The target was a DnaK suppressor protein-like N-terminal domain-containing protein from Gammaproteobacteria.

Target sequence: MDQDLEERRRSLEQRRDELSERLQRIKMDYGRGLERDLEEQALQLENAEVLHEISRVTAEELATIEAAIRRIEEAMGRQKPVRRS

Starting nanobody sequence: QVQLVESGGGSVQAGGSLRLSCAASGYTDSDGAMAWFRQAPGKGDERVAVIIPGSDYTNYADSVKGRFTISQDNAKNTVYLQMNSLKPEDTALYYCASYDFDPDHTLEFNWGQGTQVTVSS

Predicted starting complex, target first:
Amino acid sequence: MDQDLEERRRSLEQRRDELSERLQRIKMDYGRGLERDLEEQALQLENAEVLHEISRVTAEELATIEAAIRRIEEAMGRQKPVRRS
Amino acid sequence: QVQLVESGGGSVQAGGSLRLSCAASGYTDSDGAMAWFRQAPGKGDERVAVIIPGSDYTNYADSVKGRFTISQDNAKNTVYLQMNSLKPEDTALYYCASYDFDPDHTLEFNWGQGTQVTVSS
């Protein structure tokens, strides 16, 4: 049981880190457009709407994953009784 | 890299229908977006439709609303454009584009070579 929860937590932590990196990359590239494809820069005004929607979906998933990690950490005894020694 | 291959173009008379397909190969991520663009002779590019599979988001250019429908097969990273009630002004090179995250989680924009649609009166 604890090993199963630990594996699930690690998988969620990996996905969290991926989504966080995605949001950071979109933020860094947002004002520059997609510079690697210069022929496509004429389309950049239309692309801003798409980047905004991708960012919103990514942020919603990230919040869900962070909540799931907190629930797993609580179940794994991160709220152990404080010991006085 | 992502490669995009369009198919389904051709010639049709006004009022007719065509269905375009765009198959993506290489690294693709269902969390991104797919779109259809067109370029008519002597005009700039126009995004005609976009779909974001991670949400219920779709959007269409005003010129095609009610006539064109974008859809996607997530299992195959394939996007479709159903074009109904075609008009001569819909004549253009149609190409698809993808907004995909690569393994480094950078959002990449890619586009295909396109498929020609010709609508005659």

Every structure and effect on binding described here was predicted by computer, and none was measured.

## Design 1: Positions 99, 104 and 110

Y99I, D104N and N110G, all in the binder's CDR3 loop, were together expected to hurt binding. Tyr99 had hydrogen-bonded to the target's Asn47 and packed against its Leu34, Asn47 and Val50, while Asp104 had made a backbone hydrogen bond to target Arg25. The mutant could not be placed reliably, so no single mutation could be blamed. The starting nanobody remained the template, the best design so far on which each new one was built.

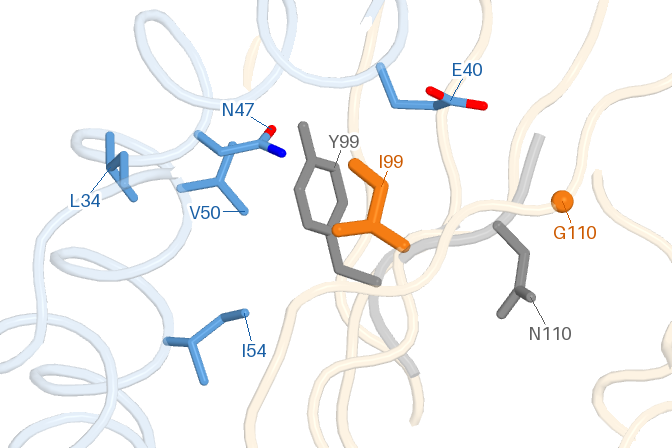
Y99I and N110G with target Leu34, Asn47 and Val50, showing old side chains in gray, new ones in orange and target residues in blue. Each close-up shows one of several predicted models, with close polar atoms joined by dashes; some don't hold up in repeat predictions, and the text doesn't count them.

## Design 2: Positions 99 and 109

Y99N with F109Y scored below the template and was dropped. Binder Phe109 had shared target Leu34 with Tyr99, but the new contacts were too uncertain to read. Asparagine can hydrogen-bond yet lacks tyrosine's broad ring, so lost packing was one possible cause.

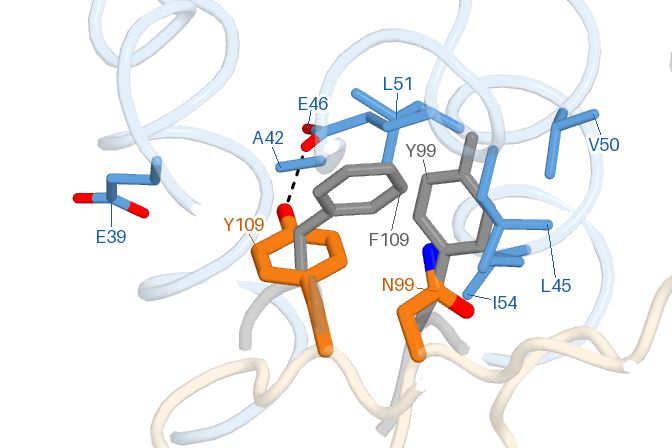
Y99N and F109Y with target Glu46, Val50, Leu51 and Ile54.

## Design 3: Larger side chains in CDR1 and CDR2

The modelled interface deteriorated with D31Y, A33Y and G54I. In the template, Asp31 formed salt bridges with target Arg15 and Arg22, Ala33 sat against target Ile54, and Gly54 grazed target Val57. Removing a charge while enlarging all three positions may have spoiled the fit, although no dependable complex emerged to show how.

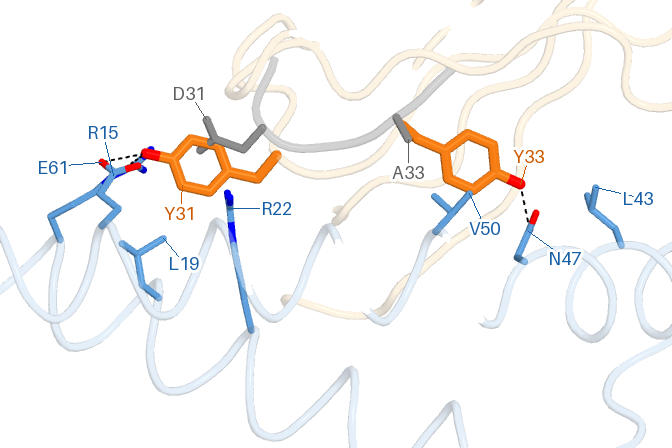
D31Y and A33Y with target Arg15, Arg22, Asn47 and Val50.

## Design 4: Positions 50 and 54

V50I and G54P scored about level with the template and were not kept. Binder Ile50 made only glancing contacts, as valine had, while Pro54 packed against target Arg15 and the nanobody shifted. Its Asp29 and Asp31 lost their salt bridges, but its Ile52 reached target Ile54 and its Pro53 gained a backbone hydrogen bond to target Arg22. These changes may have cancelled out.

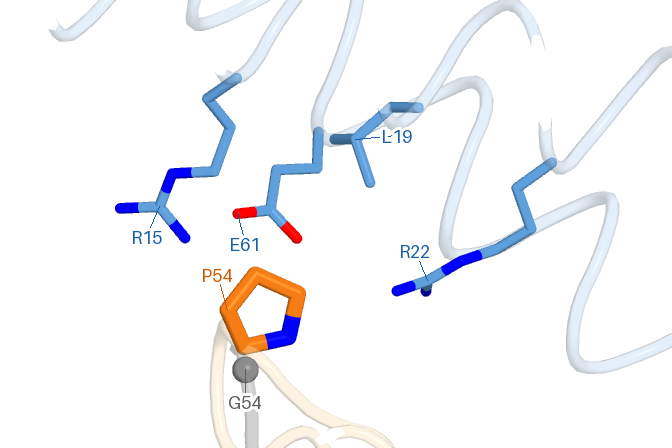
G54P with target Arg15, Leu19 and Arg22, the old binder overlaid on the new pose.

## Design 5: Asparagine at 105

H105N alone was expected to help binding, and it became the new template. Binder His105 had rested against the target's Glu18, Glu21 and Arg22. Asn105 gave up Glu18 but kept the other two and hydrogen-bonded to both. An amide can donate to a carboxylate and accept from an arginine, which probably suited this oppositely charged pair.

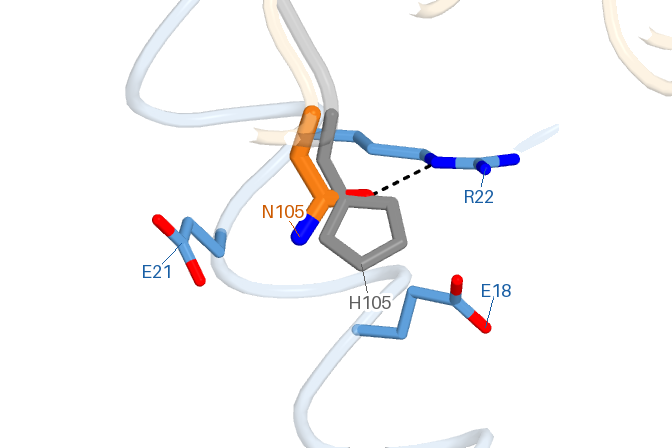
H105N with target Glu18, Glu21 and Arg22.

## Design 6: Positions 29, 31 and 105

D29N, D31S and N105H scored below the new template. Neutralizing the two binder aspartates removed their salt bridges to the target's arginines, leaving a hydrogen bond from Ser31 to target Arg22. His105 returned to packing without hydrogen bonds. That reversal could explain the decline by itself, so the value of the salt bridges stayed unclear.

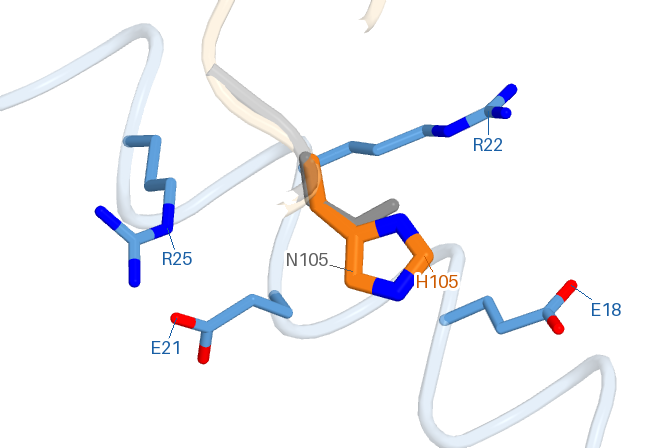
N105H with target Glu18, Glu21, Arg22 and Arg25.

## Design 7: Positions 29, 101 and 105

With D29E, F101D and N105V, the modelled interface deteriorated sharply, leaving no trustworthy binding arrangement. Binder Phe101 had lain against target Arg22, Ile26 and Ile54, a largely greasy surface where a carboxylate would probably be costly to bury. Valine also could not reproduce the side-chain hydrogen bonds of binder Asn105.

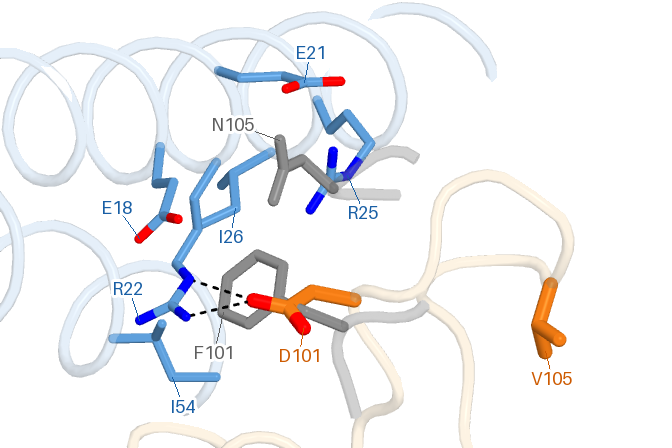
F101D and N105V with target Glu21, Arg22, Ile26 and Ile54.

## Design 8: Positions 56 and 106

D56G and T106N left the modelled interface about as good as before, so the template stayed. Binder position 56 had no consistent partner with either residue. Thr106 had only brushed target Arg25 and Asp29, and Asn106 brushed just Arg25, so little was lost or gained.

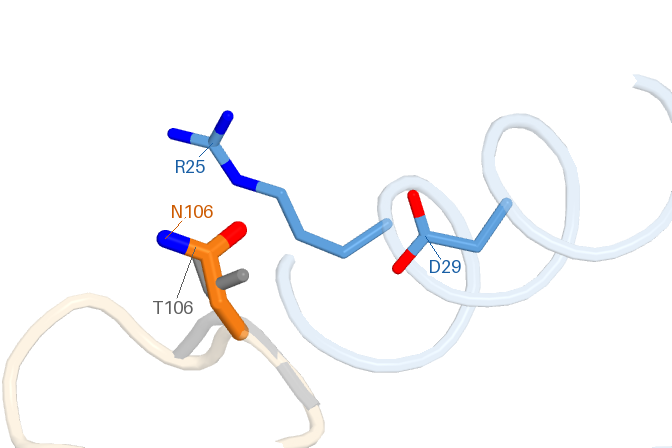
T106N with target Arg25 and Asp29.

## Design 9: Positions 57 and 106

Y57S and T106R scored above the template and were carried forward. Binder Tyr57 had packed against target Glu53, whereas the smaller Ser57 hydrogen-bonded to target Arg56. Arg106 lay against target Arg25 despite their shared positive charge, as the long, flat-tipped side chains of arginines sometimes do. The binder's Val50 also settled against the target's Val50. Either mutation could have supplied the gain.

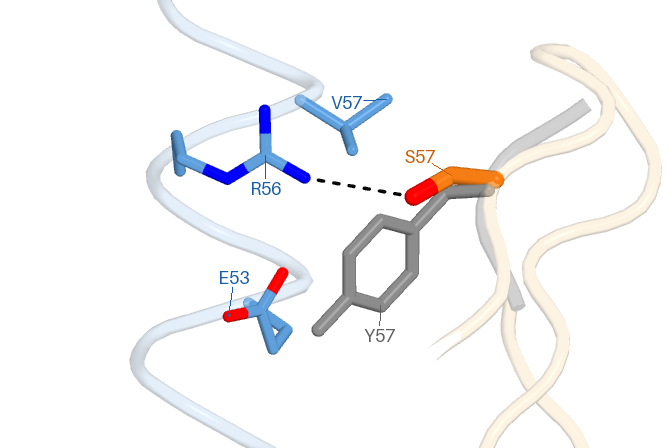
Y57S with target Glu53, Arg56 and Val57.

## Design 10: Positions 32, 54 and 101

The modelled interface improved with G32A, G54S and F101W, and all three entered the template. Ala32 added a methyl group against target Ile54, and Ser54 skimmed target Val57. Trp101 met the same target residues as phenylalanine (Arg22, Ile26 and Ile54) with a larger ring system.

Meanwhile, binder Asp31 lost its salt bridges and binder Arg47 lost a backbone hydrogen bond to target Glu46. Fuller hydrophobic packing may have outweighed those losses.

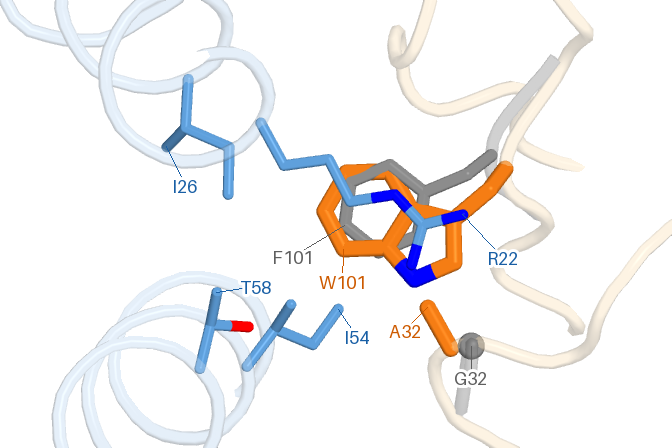
F101W and G32A with target Arg22, Ile26, Ile54 and Thr58.

## Design 11: Positions 55 and 104

S55G and D104Y were expected to make little difference and were left behind. Binder position 55 stayed at the fringe of target Val57. Tyr104 only grazed target Glu21 and Arg25, without the backbone hydrogen bond Asp104 had made, while binder Trp111 gained packing against target Leu43. That bond appeared dispensable, or at least replaceable.

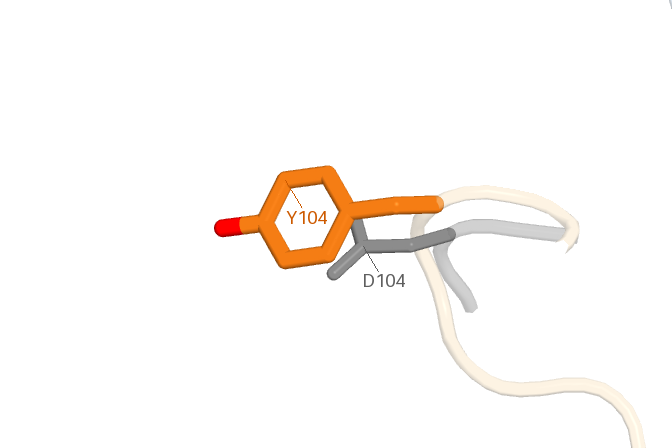
D104Y, with no target residue near enough to be drawn.

## Design 12: Positions 32, 101 and 107

A32S, W101Y and L107I scored below the template. Ser32 lost contact with target Ile54, and Tyr101 kept target Arg22 but let go of Ile26 and Ile54. Ile107 held both isoleucines and added target Leu51 and a backbone hydrogen bond to target Tyr30. Binder Asp31 regained its salt bridges, though Arg47 and Asn105 each lost a polar contact. Thinner packing at 32 and 101 was a plausible cause.

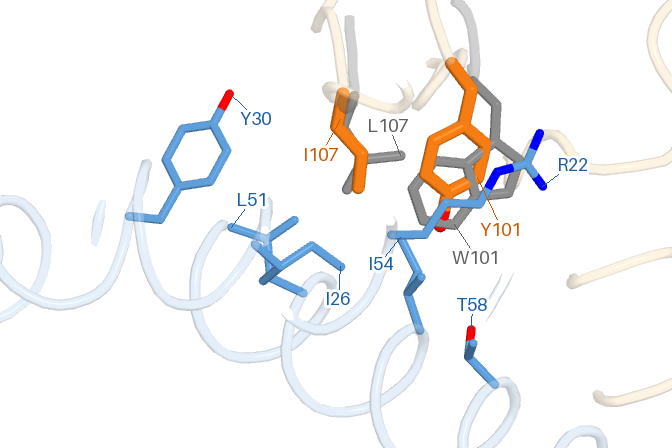
L107I and W101Y with target Arg22, Ile26, Tyr30 and Ile54.

## Design 13: Positions 101 and 109

W101F and F109L were expected to hurt binding badly. Phe101 kept tryptophan's partners, but where Phe109 had packed against target Tyr30, Asn47 and Leu51, Leu109 hardly reached Asn47. Binder Asn105 also lost its hydrogen bond to target Glu21, and Arg106 its packing against target Arg25. The contacts pointed toward position 109, though the smaller ring at 101 may have contributed.

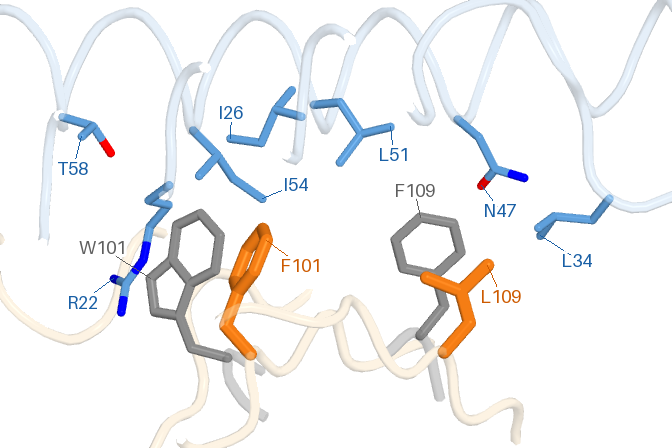
W101F and F109L with target Ile26, Asn47, Leu51 and Ile54.

## Design 14: Positions 54, 57 and 99

S54M, S57V and Y99F scored far below the template. Met54 found target Glu61, and binder Val57 traded serine's hydrogen bond to target Arg56 for packing against target Val57. Phe99 preserved the ring contacts but, lacking a hydroxyl, lost the hydrogen bond to target Asn47. Binder Ala32 and Trp101 also came away from target Ile54. The new contacts apparently could not compensate.

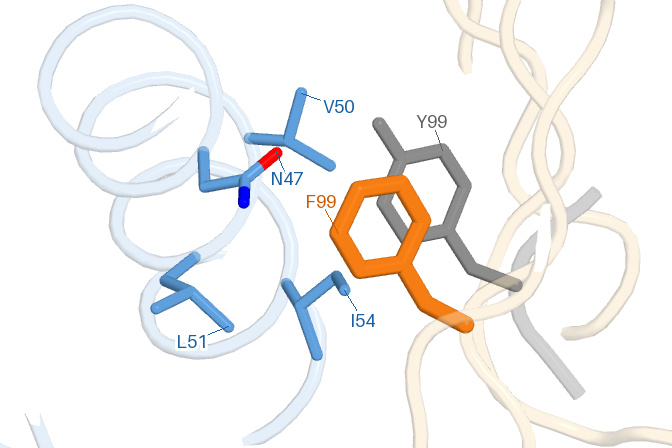
Y99F with target Asn47, Val50, Leu51 and Ile54.

## Design 15: Positions 32 and 57

A32G and S57Y, both returns to starting residues, scored about the same as the template, which was retained. Gly32 lost target Ile54, while Tyr57 hydrogen-bonded to target Glu53 and Arg56, and binder Asp31 recovered its salt bridges. Neither Ala32 nor Ser57 looked indispensable, although opposing effects may have balanced.

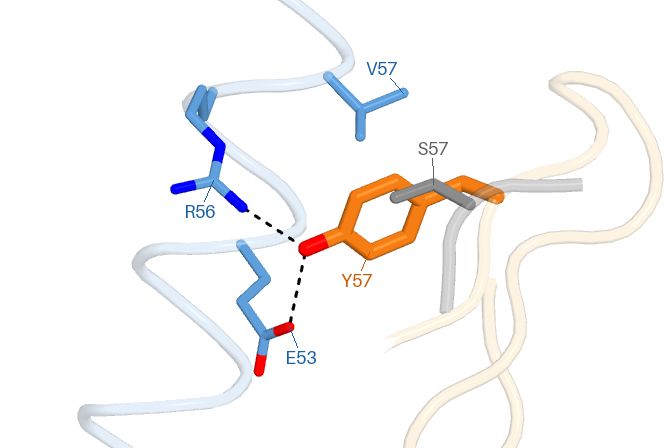
S57Y with target Glu53, Arg56 and Val57.

## Design 16: Positions 57, 105 and 106

The modelled interface deteriorated with S57I, N105G and R106S. All three new residues made only faint contact. Gone were the hydrogen bonds from Ser57 to target Arg56 and from Asn105 to target Glu21 and Arg22, along with a salt bridge that the template's Arg106 made to target Asp29. Isoleucine has no polar tip, and glycine and serine were probably too short to substitute.

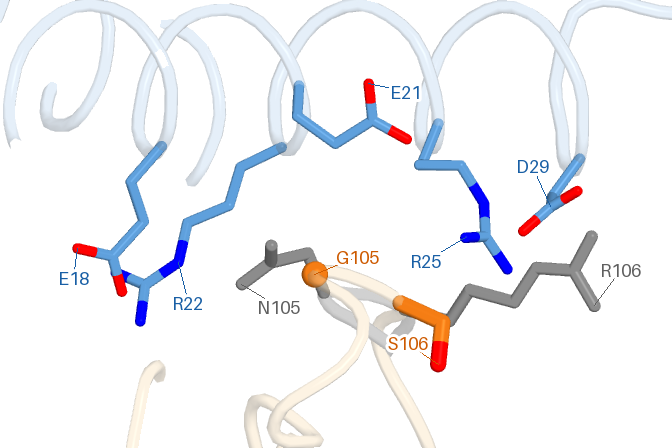
N105G and R106S with target Glu21, Arg22, Arg25 and Asp29.

## Design 17: Positions 57 and 99

S57P and Y99D were expected to hurt binding severely, and the nanobody's placement became uncertain. Aspartate put a charge where Tyr99 had covered target Val50 and Ile54. Proline removed the hydroxyl that had bonded to target Arg56 and may have strained CDR2. Either could have been disruptive.

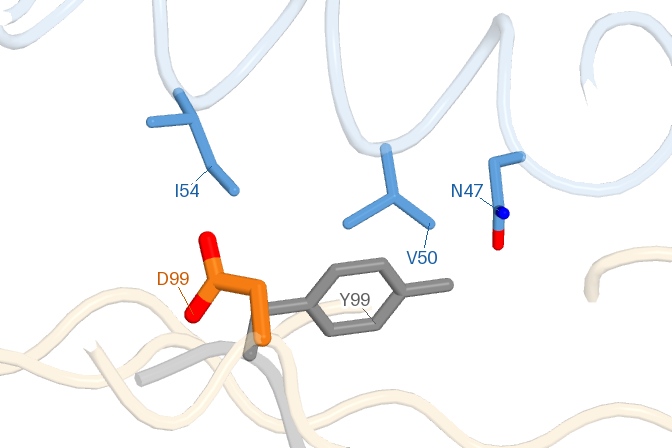
Y99D overlaid on the template's pose, with target Asn47, Val50 and Ile54.

## Design 18: Positions 52, 108 and 109

I52V, E108V and F109M scored above the template and replaced it. Val52 kept target Val57 but released Glu53 and Ile54. Val108 lightly touched target Tyr30, where glutamate had lacked a steady partner, and Met109 held Tyr30 while giving up target Asn47 and Leu51.

These sparser local contacts did not explain the gain. It may have come from the binder's framework, where Phe37 and Asp45 gained packing against target Leu43, and Asp45 no longer sat near the like-charged target Glu46.

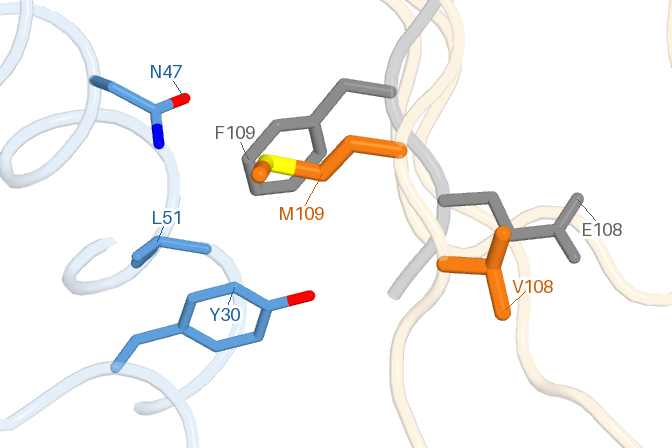
F109M and E108V with target Tyr30, Asn47 and Leu51.

## Design 19: Positions 32, 99 and 106

A32P, Y99L and R106P scored far below the template and gave no credible complex. Leucine could not make Tyr99's hydrogen bond to target Asn47, nor proline Arg106's salt bridge to target Asp29. The prolines may also have distorted CDR1 and CDR3 by restricting the backbone.

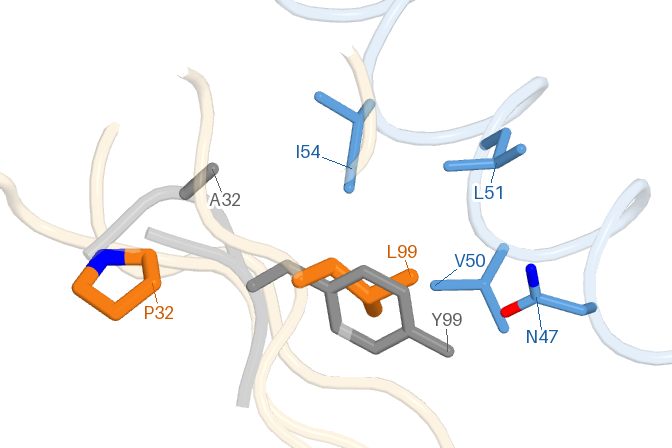
Y99L and A32P overlaid on the template's pose, with target Asn47, Val50 and Ile54.

## What the predictions favored

Design 18 was the best overall, scoring far above the start with a confidently predicted interface. It carried G32A, I52V, G54S, Y57S, F101W, H105N, T106R, E108V and F109M.

Final sequence: QVQLVESGGGSVQAGGSLRLSCAASGYTDSDAAMAWFRQAPGKGDERVAVIVPSSDSTNYADSVKGRFTISQDNAKNTVYLQMNSLKPEDTALYYCASYDWDPDNRLVMNWGQGTQVTVSS

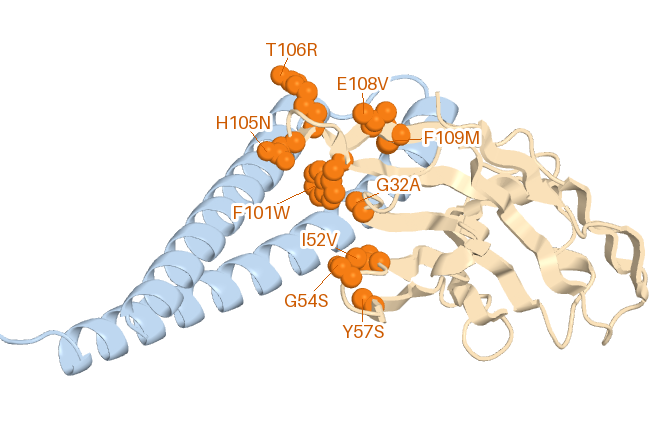
The final complex, with the target in pale blue, the binder in pale orange and side chains that differ from the start as orange spheres.

The predictions favored a binder that covered the hydrophobic surface of the target's helices, around Ile26, Val50, Leu51 and Ile54. Binder Tyr99, Trp101 and Leu107 did much of this, with small alanines at 32 and 33 alongside and framework Phe37, Asp45 and Arg47 extending the interface toward target Leu43 and Glu46. Tyr99 combined a ring with a hydrogen bond to target Asn47, and every design that replaced it scored lower, though none changed it alone. At binder position 109, methionine or phenylalanine could pack against target Tyr30, whereas leucine did not.

The target's charged residues were best met by polar partners. Binder Asn105, bridging target Glu21 and Arg22, was the only gain traced to a single mutation. Arg106 reached target Asp29, and either serine or tyrosine at 57 could bond to target Arg56. The salt bridges of binder Asp31 appeared expendable.

The predictions argued against aspartate at binder positions 99 and 101, stripping polar groups from 57, 105 and 106, and adding bulk at 31, 33 and 54 together, although each of these warnings came from combined mutations.